# Mutating a minibinder against a SLOG family protein

The surface in question belongs to a SLOG family protein from Methylobacteriaceae, and it spans a helix, the following strand and nearby loops. The binder was a 64-residue miniprotein with two helices joined by a loop.

Target sequence (possibly one domain): MRKPLRVLVCGGRDFNRHVVVYDALTELQDERGPIEVVIAGRHPGEDPNGADYWAESWSFMQRVPFYGFPARWGDINHPDALVRRRSDGTLYDAKAGPRRNQRMIEEGRPTICVALPGGRGTADMVRRARAAGIEVREISGRAALADQEKGETAPAPSTSTTARGRDHAG

Starting binder: MKEKARELYRYTLETRQKIFRRVKESYDKDAGDPDLSRPYSEEAQKEMLDQFYRLLEEEEEEEQ

The two are predicted to dock like this:
């Protein structure tokens, strides 16, 4: 009897090697059986790049449901907000991402986490998954670096609402 | 291997991503609800998936 596969995908907002994301999910399915749901961040509005975008696109092409969890970076009035300022002067809630990551654990109930290269938000997701006893499969950063030859990933959050803060600029 | 799985490989990545964006944009627009902080409902997810494949099949017909 196979256990249901509820796969959480995380990774940097600038991770755009879609073949790596697709191969990771396809290999997992080949090894463990059908994936029942893909769980990842949801970015309403703009067409975001990054690991969670490509995980969502894989789910549609493979007829797998997608359980997307947005983060409300611009909701600086949240009672538990940790308000920070970006270099362009805009404000954001530094806890929106971690709060969303915790919701993915509690509400998404993943059975495995596939982590592509990323920054502090990805590290937070991996830490939470491990703390919850969820198996984590980390994908090699060396395979991911070829598409990022110029270190500049112009995904600057020109508005306050679409990206995890400036985890790359760390 | 099912016939449907082979049919997906007939489409280019660009075509699949075009259709995916259309479906996602349609549902995000129709949400109308300011609380986009919720996950898609299970019904919405199934409906979006069905629409994705319908539009993909339409794209195949146009390419012929």
């Amino acid at each position: 009897m196979r256990k249901p596969l509820r796969v959480l995908v995380c990774g940097g907002r600038d991770f755009n090697r879609h073949v790596v994301v697709y191969d990771a999910l396809t290999e997992l399915q080949d090894e463990r059986g059908p994936i029942e749901v893909v769980i990842a961040g949801r970015h309403p509005g703009e067409d975001p790049n990054g690991a969670d975008y490509w995980a969502e696109s894989w789910s549609f092409m493979q007829r797998v449901p997608f359980y997307g969890f947005p983060a409300r970076w611009g909701d600086i009035n949240h009672p538990d907000a940790l308000v920070r300022r970006r270099s362009d002067g805009t404000l954001y809630d530094a806890k929106a991402g971690p709060r969303r990551n915790q919701r993915m654990i509690e509400e998404g109930r993943p059975t495995i986490c596939v982590a592509l290269p990323g920054g502090r938000g990805t590290a937070d997701m991996v830490r939470r998954a491990r703390a919850a006893g969820i198996e984590v499969r980390e994908i090699s950063g060396r395979a991911a670096l070829a598409d990022q030859e110029k270190g500049e990933t112009a995904p600057a959050p020109s508005t306050s609402t679409t990206a995890r803060g400036r985890d790359h600029a760390g | 291997m099912k016939e449907k799985a082979r049919e997906l490989y007939r489409y280019t990545l660009e075509t699949r991503q075009k259709i995916f964006r259309r479906v996602k944009e349609s549902y995000d627009k129709d949400a109308g609800d300011p609380d986009l902080s919720r996950p898609y409902s299970e019904e919405a997810q199934k409906e979006m998936l069905d629409q994705f494949y319908r539009l993909l099949e339409e794209e195949e017909e146009e390419e012929q």

All structures and binding outcomes here were estimated by computation, and none was measured. Each trial mutated the current lead, meaning the best design up to that point.

## Trial 1: Q17N/R21P

Both positions lay in binder helix 1 and had no assignable contacts, since the starting design lacked a reliable pose. The pair seemed to hurt predicted binding. The variant found no reliable pose either, and proline may have disrupted the helix.

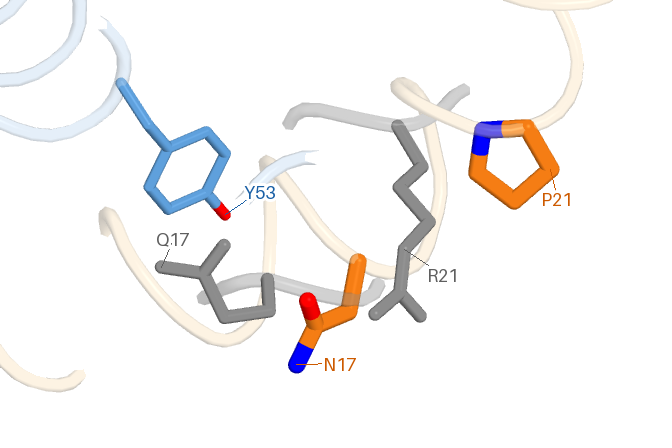
Q17N/R21P near target Y53, with old side chains gray, new ones orange and target residues blue. These views use one predicted model apiece and draw its polar contacts as dashes; the description keeps to bonds found in a majority of the models.

## Trial 2: Q17L/Y40Q/Y53L

These mutations fell in helix 1, the loop and helix 2, again with no known starting contacts. With them in place, predicted binding stayed about level, so the lead was unchanged. Binder L17 did settle against target W54 and M61, while L53 met target R63 and Q40 grazed target R42, Y67 and G68.

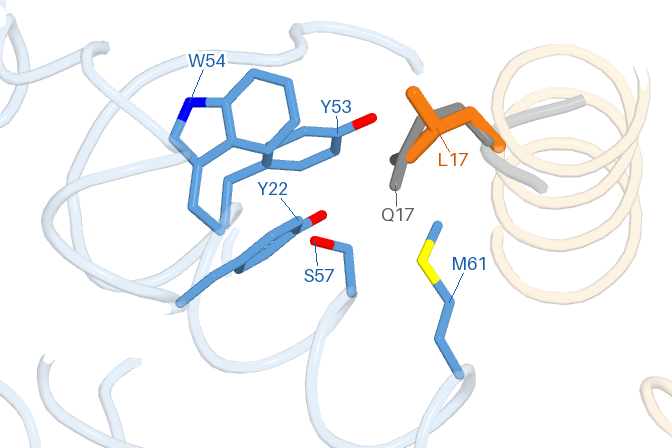
Q17L with target Y22, Y53, W54, S57 and M61.

## Trial 3: Q17L

Here Q17, with no defined partners, was mutated alone. The change was predicted to help binding and was carried forward. L17 nestled against target Y53, W54 and M61, a hydrophobic patch that probably suited leucine better than polar glutamine. By inference, Y40Q, Y53L or both had cancelled this benefit in trial 2.

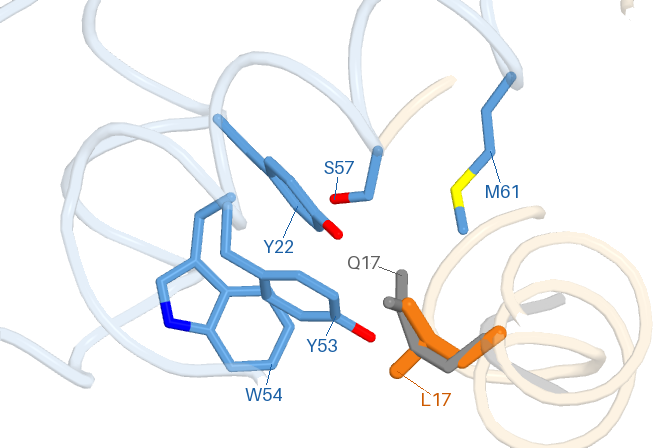
Q17L beside target Y53, W54 and M61.

## Trial 4: L17N/L36A

Binder L17 occupied that patch, and loop residue L36 rested on target P44 and P70. In the L17N/L36A variant, modelled binding was weaker than in the current lead. No dependable pose remained. Making position 17 polar again was a plausible cause, though the shorter alanine may have contributed.

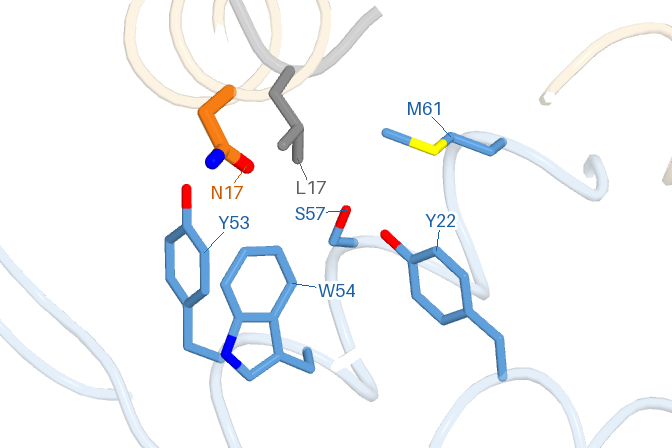
L17N facing target Y53, W54 and M61.

## Trial 5: P39R

P39, in the binder loop, lay against target Y67 and F69. As modelled, P39R appeared to impair binding. The binder could no longer be placed reliably, suggesting that a long, charged side chain was a poor substitute for a compact ring on these aromatics.

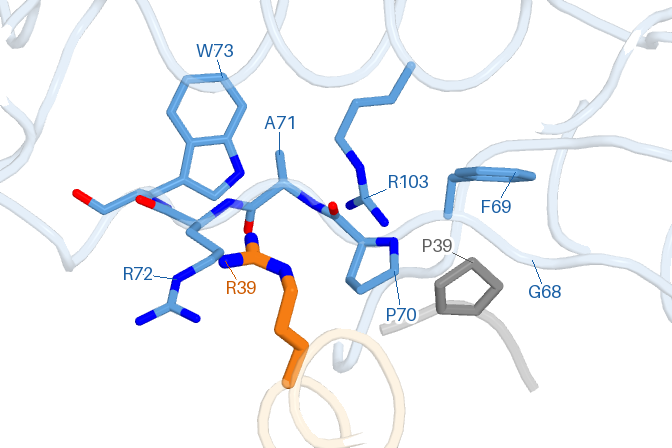
P39R overlaid on the earlier pose, near target F69, P70 and R72.

## Trial 6: K2R/Q45R/Y53L

K2 in helix 1 had no consistent partner. In helix 2, Q45 touched target P65 and F66 and hydrogen-bonded to the F66 backbone, while binder Y53 bonded to the backbone of target F60 and M61 and leaned on R63. The combination seemed to hurt predicted binding.

The pose shifted: R2 stayed free, R45 lay on target F60 and F66, L53 only brushed target R63, and binder F52 left target M61. Losing the backbone hydrogen bonds may explain the decline.

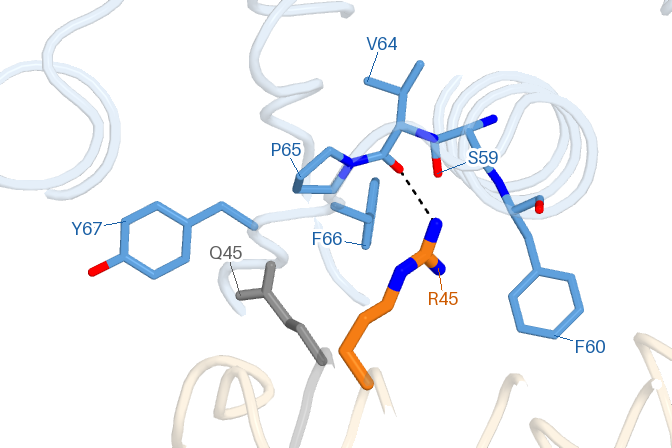
Q45R with target F60, P65 and F66.

## Trial 7: D35N

Loop residue D35 had no lasting target contact at this stage. With D35N in place, computed binding fell. The pose became uncertain. The negative charge may have mattered, but the contacts did not explain the result.

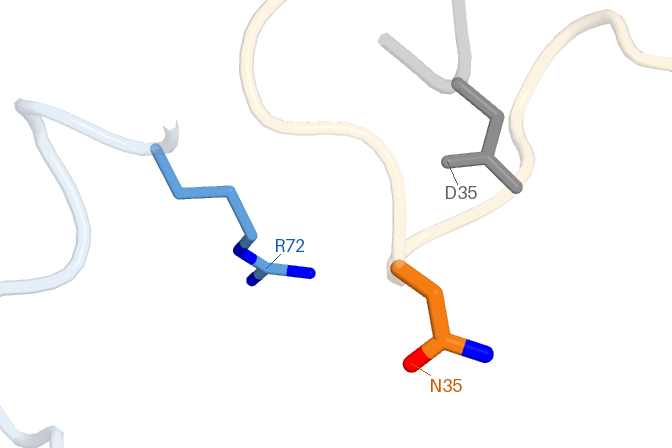
D35N overlaid on the earlier pose, near target R72.

## Trial 8: L8K/R38V/Y40W

L8 in helix 1 made no regular contact. In the loop, the R38 backbone hydrogen-bonded to target R42, and Y40 touched target R42 and F66 and bonded to E56. This set was predicted to help binding greatly, and all three mutations were kept.

Curiously, K8 stayed unengaged, V38 only skimmed target P70 and R72, and W40 only skimmed target R42, Y67 and G68. The binder had shifted, however, bringing its D28 and A31 onto target P44. The gain may have come from that repositioning, which could not be assigned to any one mutation.

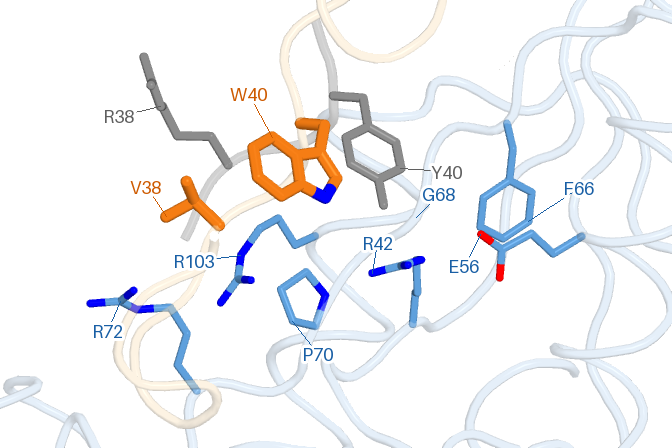
Y40W and R38V with target R42, E56, F66, P70 and R72.

## Trial 9: D28S/S37D/V38A

D28 in helix 1 formed a salt bridge with target R42, touched P44 and hydrogen-bonded to the G45 backbone. In the loop, S37 touched target P44 and made a backbone hydrogen bond to R72, while V38 grazed target P70 and R72. The variant's predicted binding was far weaker than the current lead's.

In a shifted pose, S28 disengaged, D37 lay against target R72 and A38 hardly reached target P70. Binder A31 and P34 also left target P44, so a loosened grip on that loop was the likely cost.

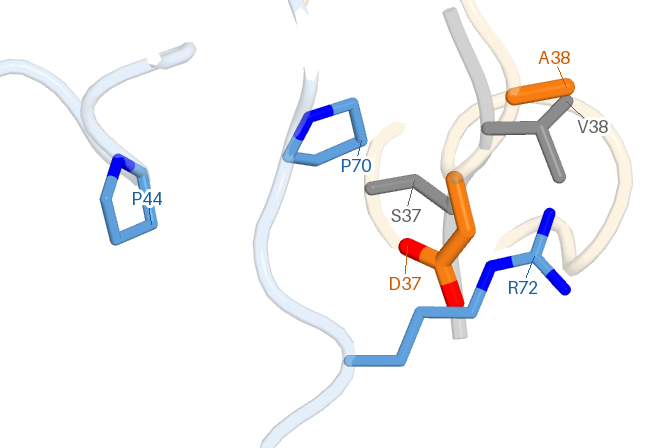
S37D and V38A with target P44, P70 and R72.

## Trial 10: D28W/P34S/Y53E

Binder D28 held target R42, P44 and G45, and loop residue P34 sat on target H43 and P44. Binder Y53 bonded to the backbone of target F60, M61 and R63. In the model, replacing all three appeared to impair binding severely.

The pose moved, W28 covered target R42, H43 and P44, and S34 lost contact. Binder E53 and D50 formed salt bridges with target R63, which evidently could not make up for the lost interactions.

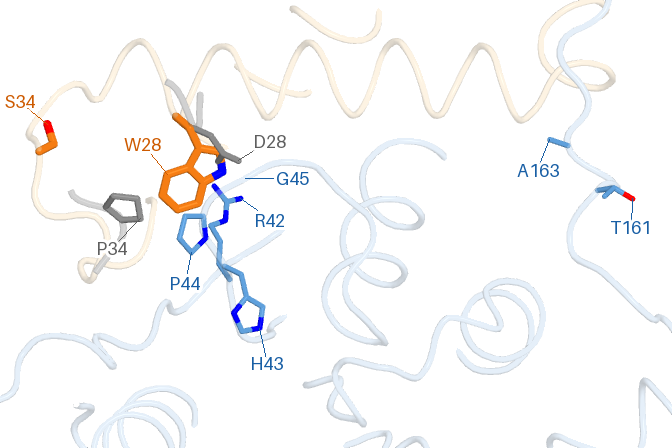
D28W and P34S with target R42, H43, P44 and G45.

## Trial 11: K24R/L49M

K24 in helix 1 formed a salt bridge with target E56, close to the like-charged target R42. L49 in helix 2 touched target F60, R63, V64 and P65. The pair seemed to help predicted binding and joined the lead.

R24 still sat near target R42 and kept the salt bridge, but added packing on target R42 and Y53 and a hydrogen bond to the E46 backbone. Binder R21 also gained packing on target Y53, while M49 retained only target F60 and R63. Arginine's flat, donor-rich head offered a plausible explanation, though K24R was never tested alone.

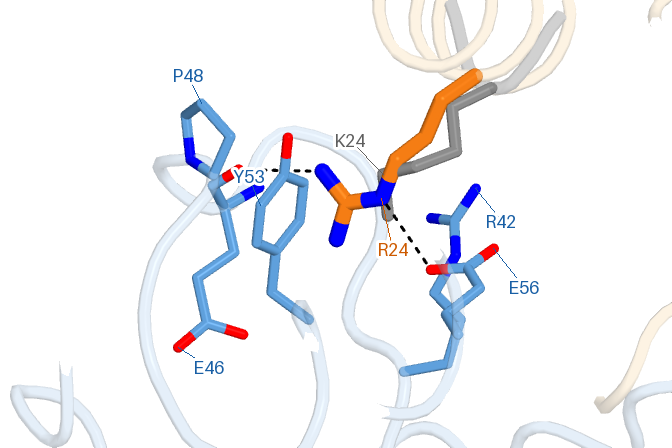
K24R among target R42, E46, P48, Y53 and E56.

## Trial 12: R21Q/D35H

R21 in helix 1 lay on target P48 and Y53, hydrogen-bonding to the latter. Loop residue D35 by now had a salt bridge with target R86, a hydrogen bond to H43 and backbone bonds with W73 and G74. With R21Q/D35H in place, expected binding fell.

Q21 kept only the hydrogen bond. H35 kept the backbone pairing but lost target H43 and R86. Either the reduced packing or the missing negative charge could have been responsible.

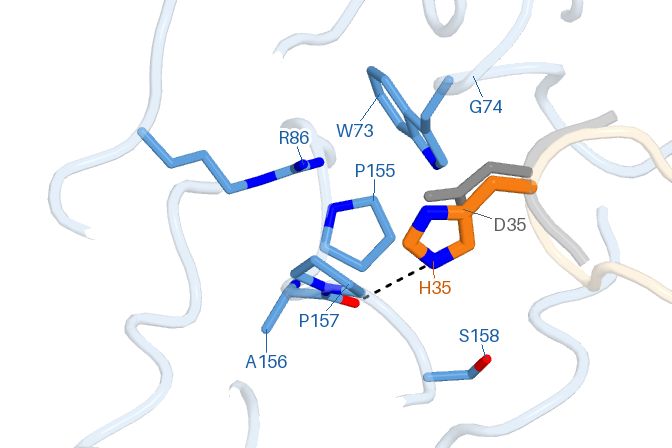
D35H with target W73, G74, R86 and P155.

## Trial 13: P39R

In the current lead, binder P39 rested on target Y67, F69 and P70. Here P39R was predicted to hurt binding badly. Arginine found no stable partner and the pose shifted, supporting the idea that proline seated the loop.

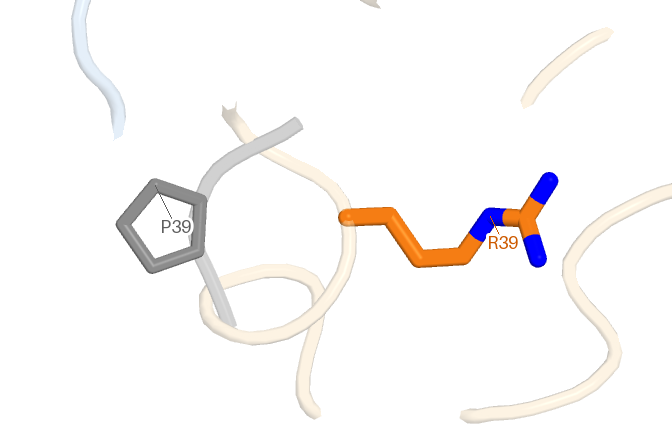
P39R, with the old binder laid onto the new pose.

## Trial 14: P39R/E59Y

This trial replaced the same proline along with E59, a helix 2 residue without persistent contacts. Computed binding was far weaker than in the current lead. Neither new side chain engaged the target and the pose moved again, so E59Y apparently offered no rescue.

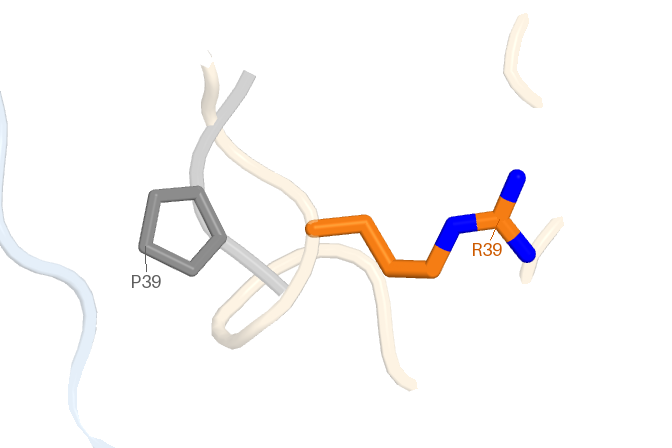
P39R in the double mutant, with the old binder superimposed on the new pose.

## Trial 15: P39I

Isoleucine next replaced the proline lying on target Y67, F69 and P70. The modelled change appeared to impair binding greatly. I39 merely brushed target R42. Hydrophobicity alone thus seemed insufficient, and proline's ring shape or backbone constraint probably mattered.

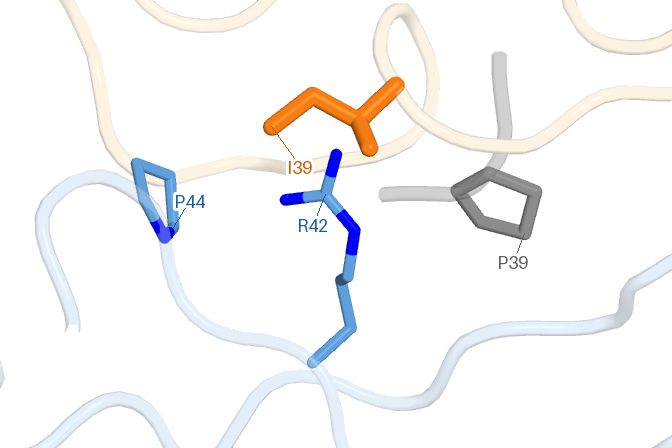
P39I near target R42 and P44, with the old binder laid onto the new pose.

## Trial 16: D28Q

Binder D28 still engaged target R42, P44 and G45. D28Q seemed to hurt predicted binding. Glutamine kept the P44 contact but lost the salt bridge and backbone hydrogen bond, suggesting that this site favored a short, acidic side chain.

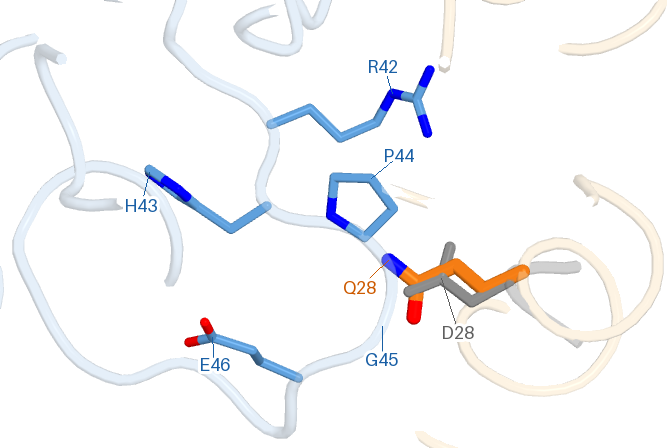
D28Q with target R42, P44 and G45.

## Trial 17: L36F

Loop residue L36 touched target G74 and D75 and made a backbone hydrogen bond to R72. With L36F in place, predicted binding dropped. F36 kept those contacts and added packing on target R72, but binder R21 lost packing on target P48 and Y53, and binder R24 lost its bond to target E46. The bulkier ring may have unsettled helix 1, although the local contacts did not explain the drop.

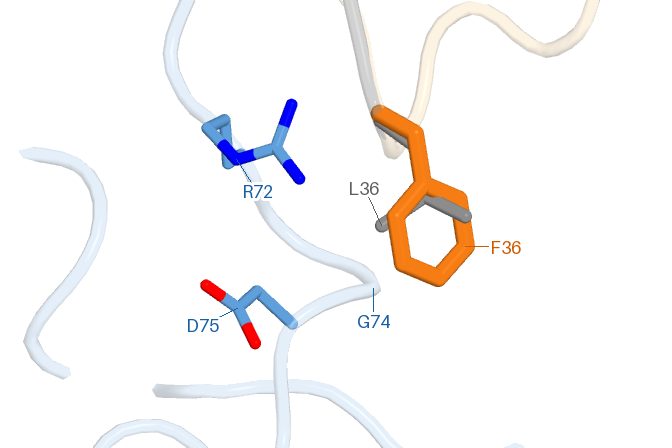
L36F with target R72, G74 and D75.

## The final design and what the target wants

The best design came from trial 11 and carried L8K/Q17L/K24R/R38V/Y40W/L49M. It had a confidently modelled interface and far better predicted binding than the start.

Final binder: MKEKAREKYRYTLETRLKIFRRVRESYDKDAGDPDLSVPWSEEAQKEMMDQFYRLLEEEEEEEQ

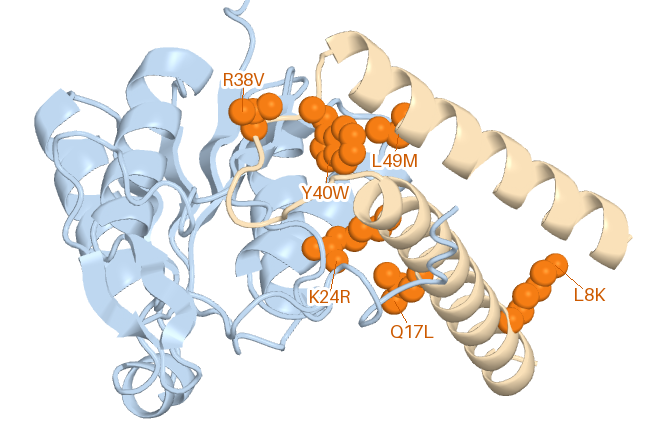
The final complex, with the target pale blue, the binder pale orange and mutated side chains as orange spheres.

On the target helix, the predictions favored hydrophobic cover. Binder L17 on target W54 and M61 was the one gain isolated to a single mutation. Binder L13, F20, M48 and F52, never varied, joined M49 around target F60 and M61. Binder Y53 added hydrogen bonds to the target backbone, though it was never mutated alone.

Around the target loops, the predictions favored well-placed charges and hydrogen bonds: aspartate at binder position 28 for target R42 and, less cleanly shown, aspartate at 35 for target R86, arginine at 24 for target E56 and arginine at 21 on target Y53. They strongly favored proline at 39 against target Y67, F69 and P70, while binder P34 and S37 covered target P44.

The changes to avoid, by these predictions, were a polar residue at binder position 17, loss of the acid at 28 or 35, phenylalanine at 36, replacement of P39 and probably proline within helix 1.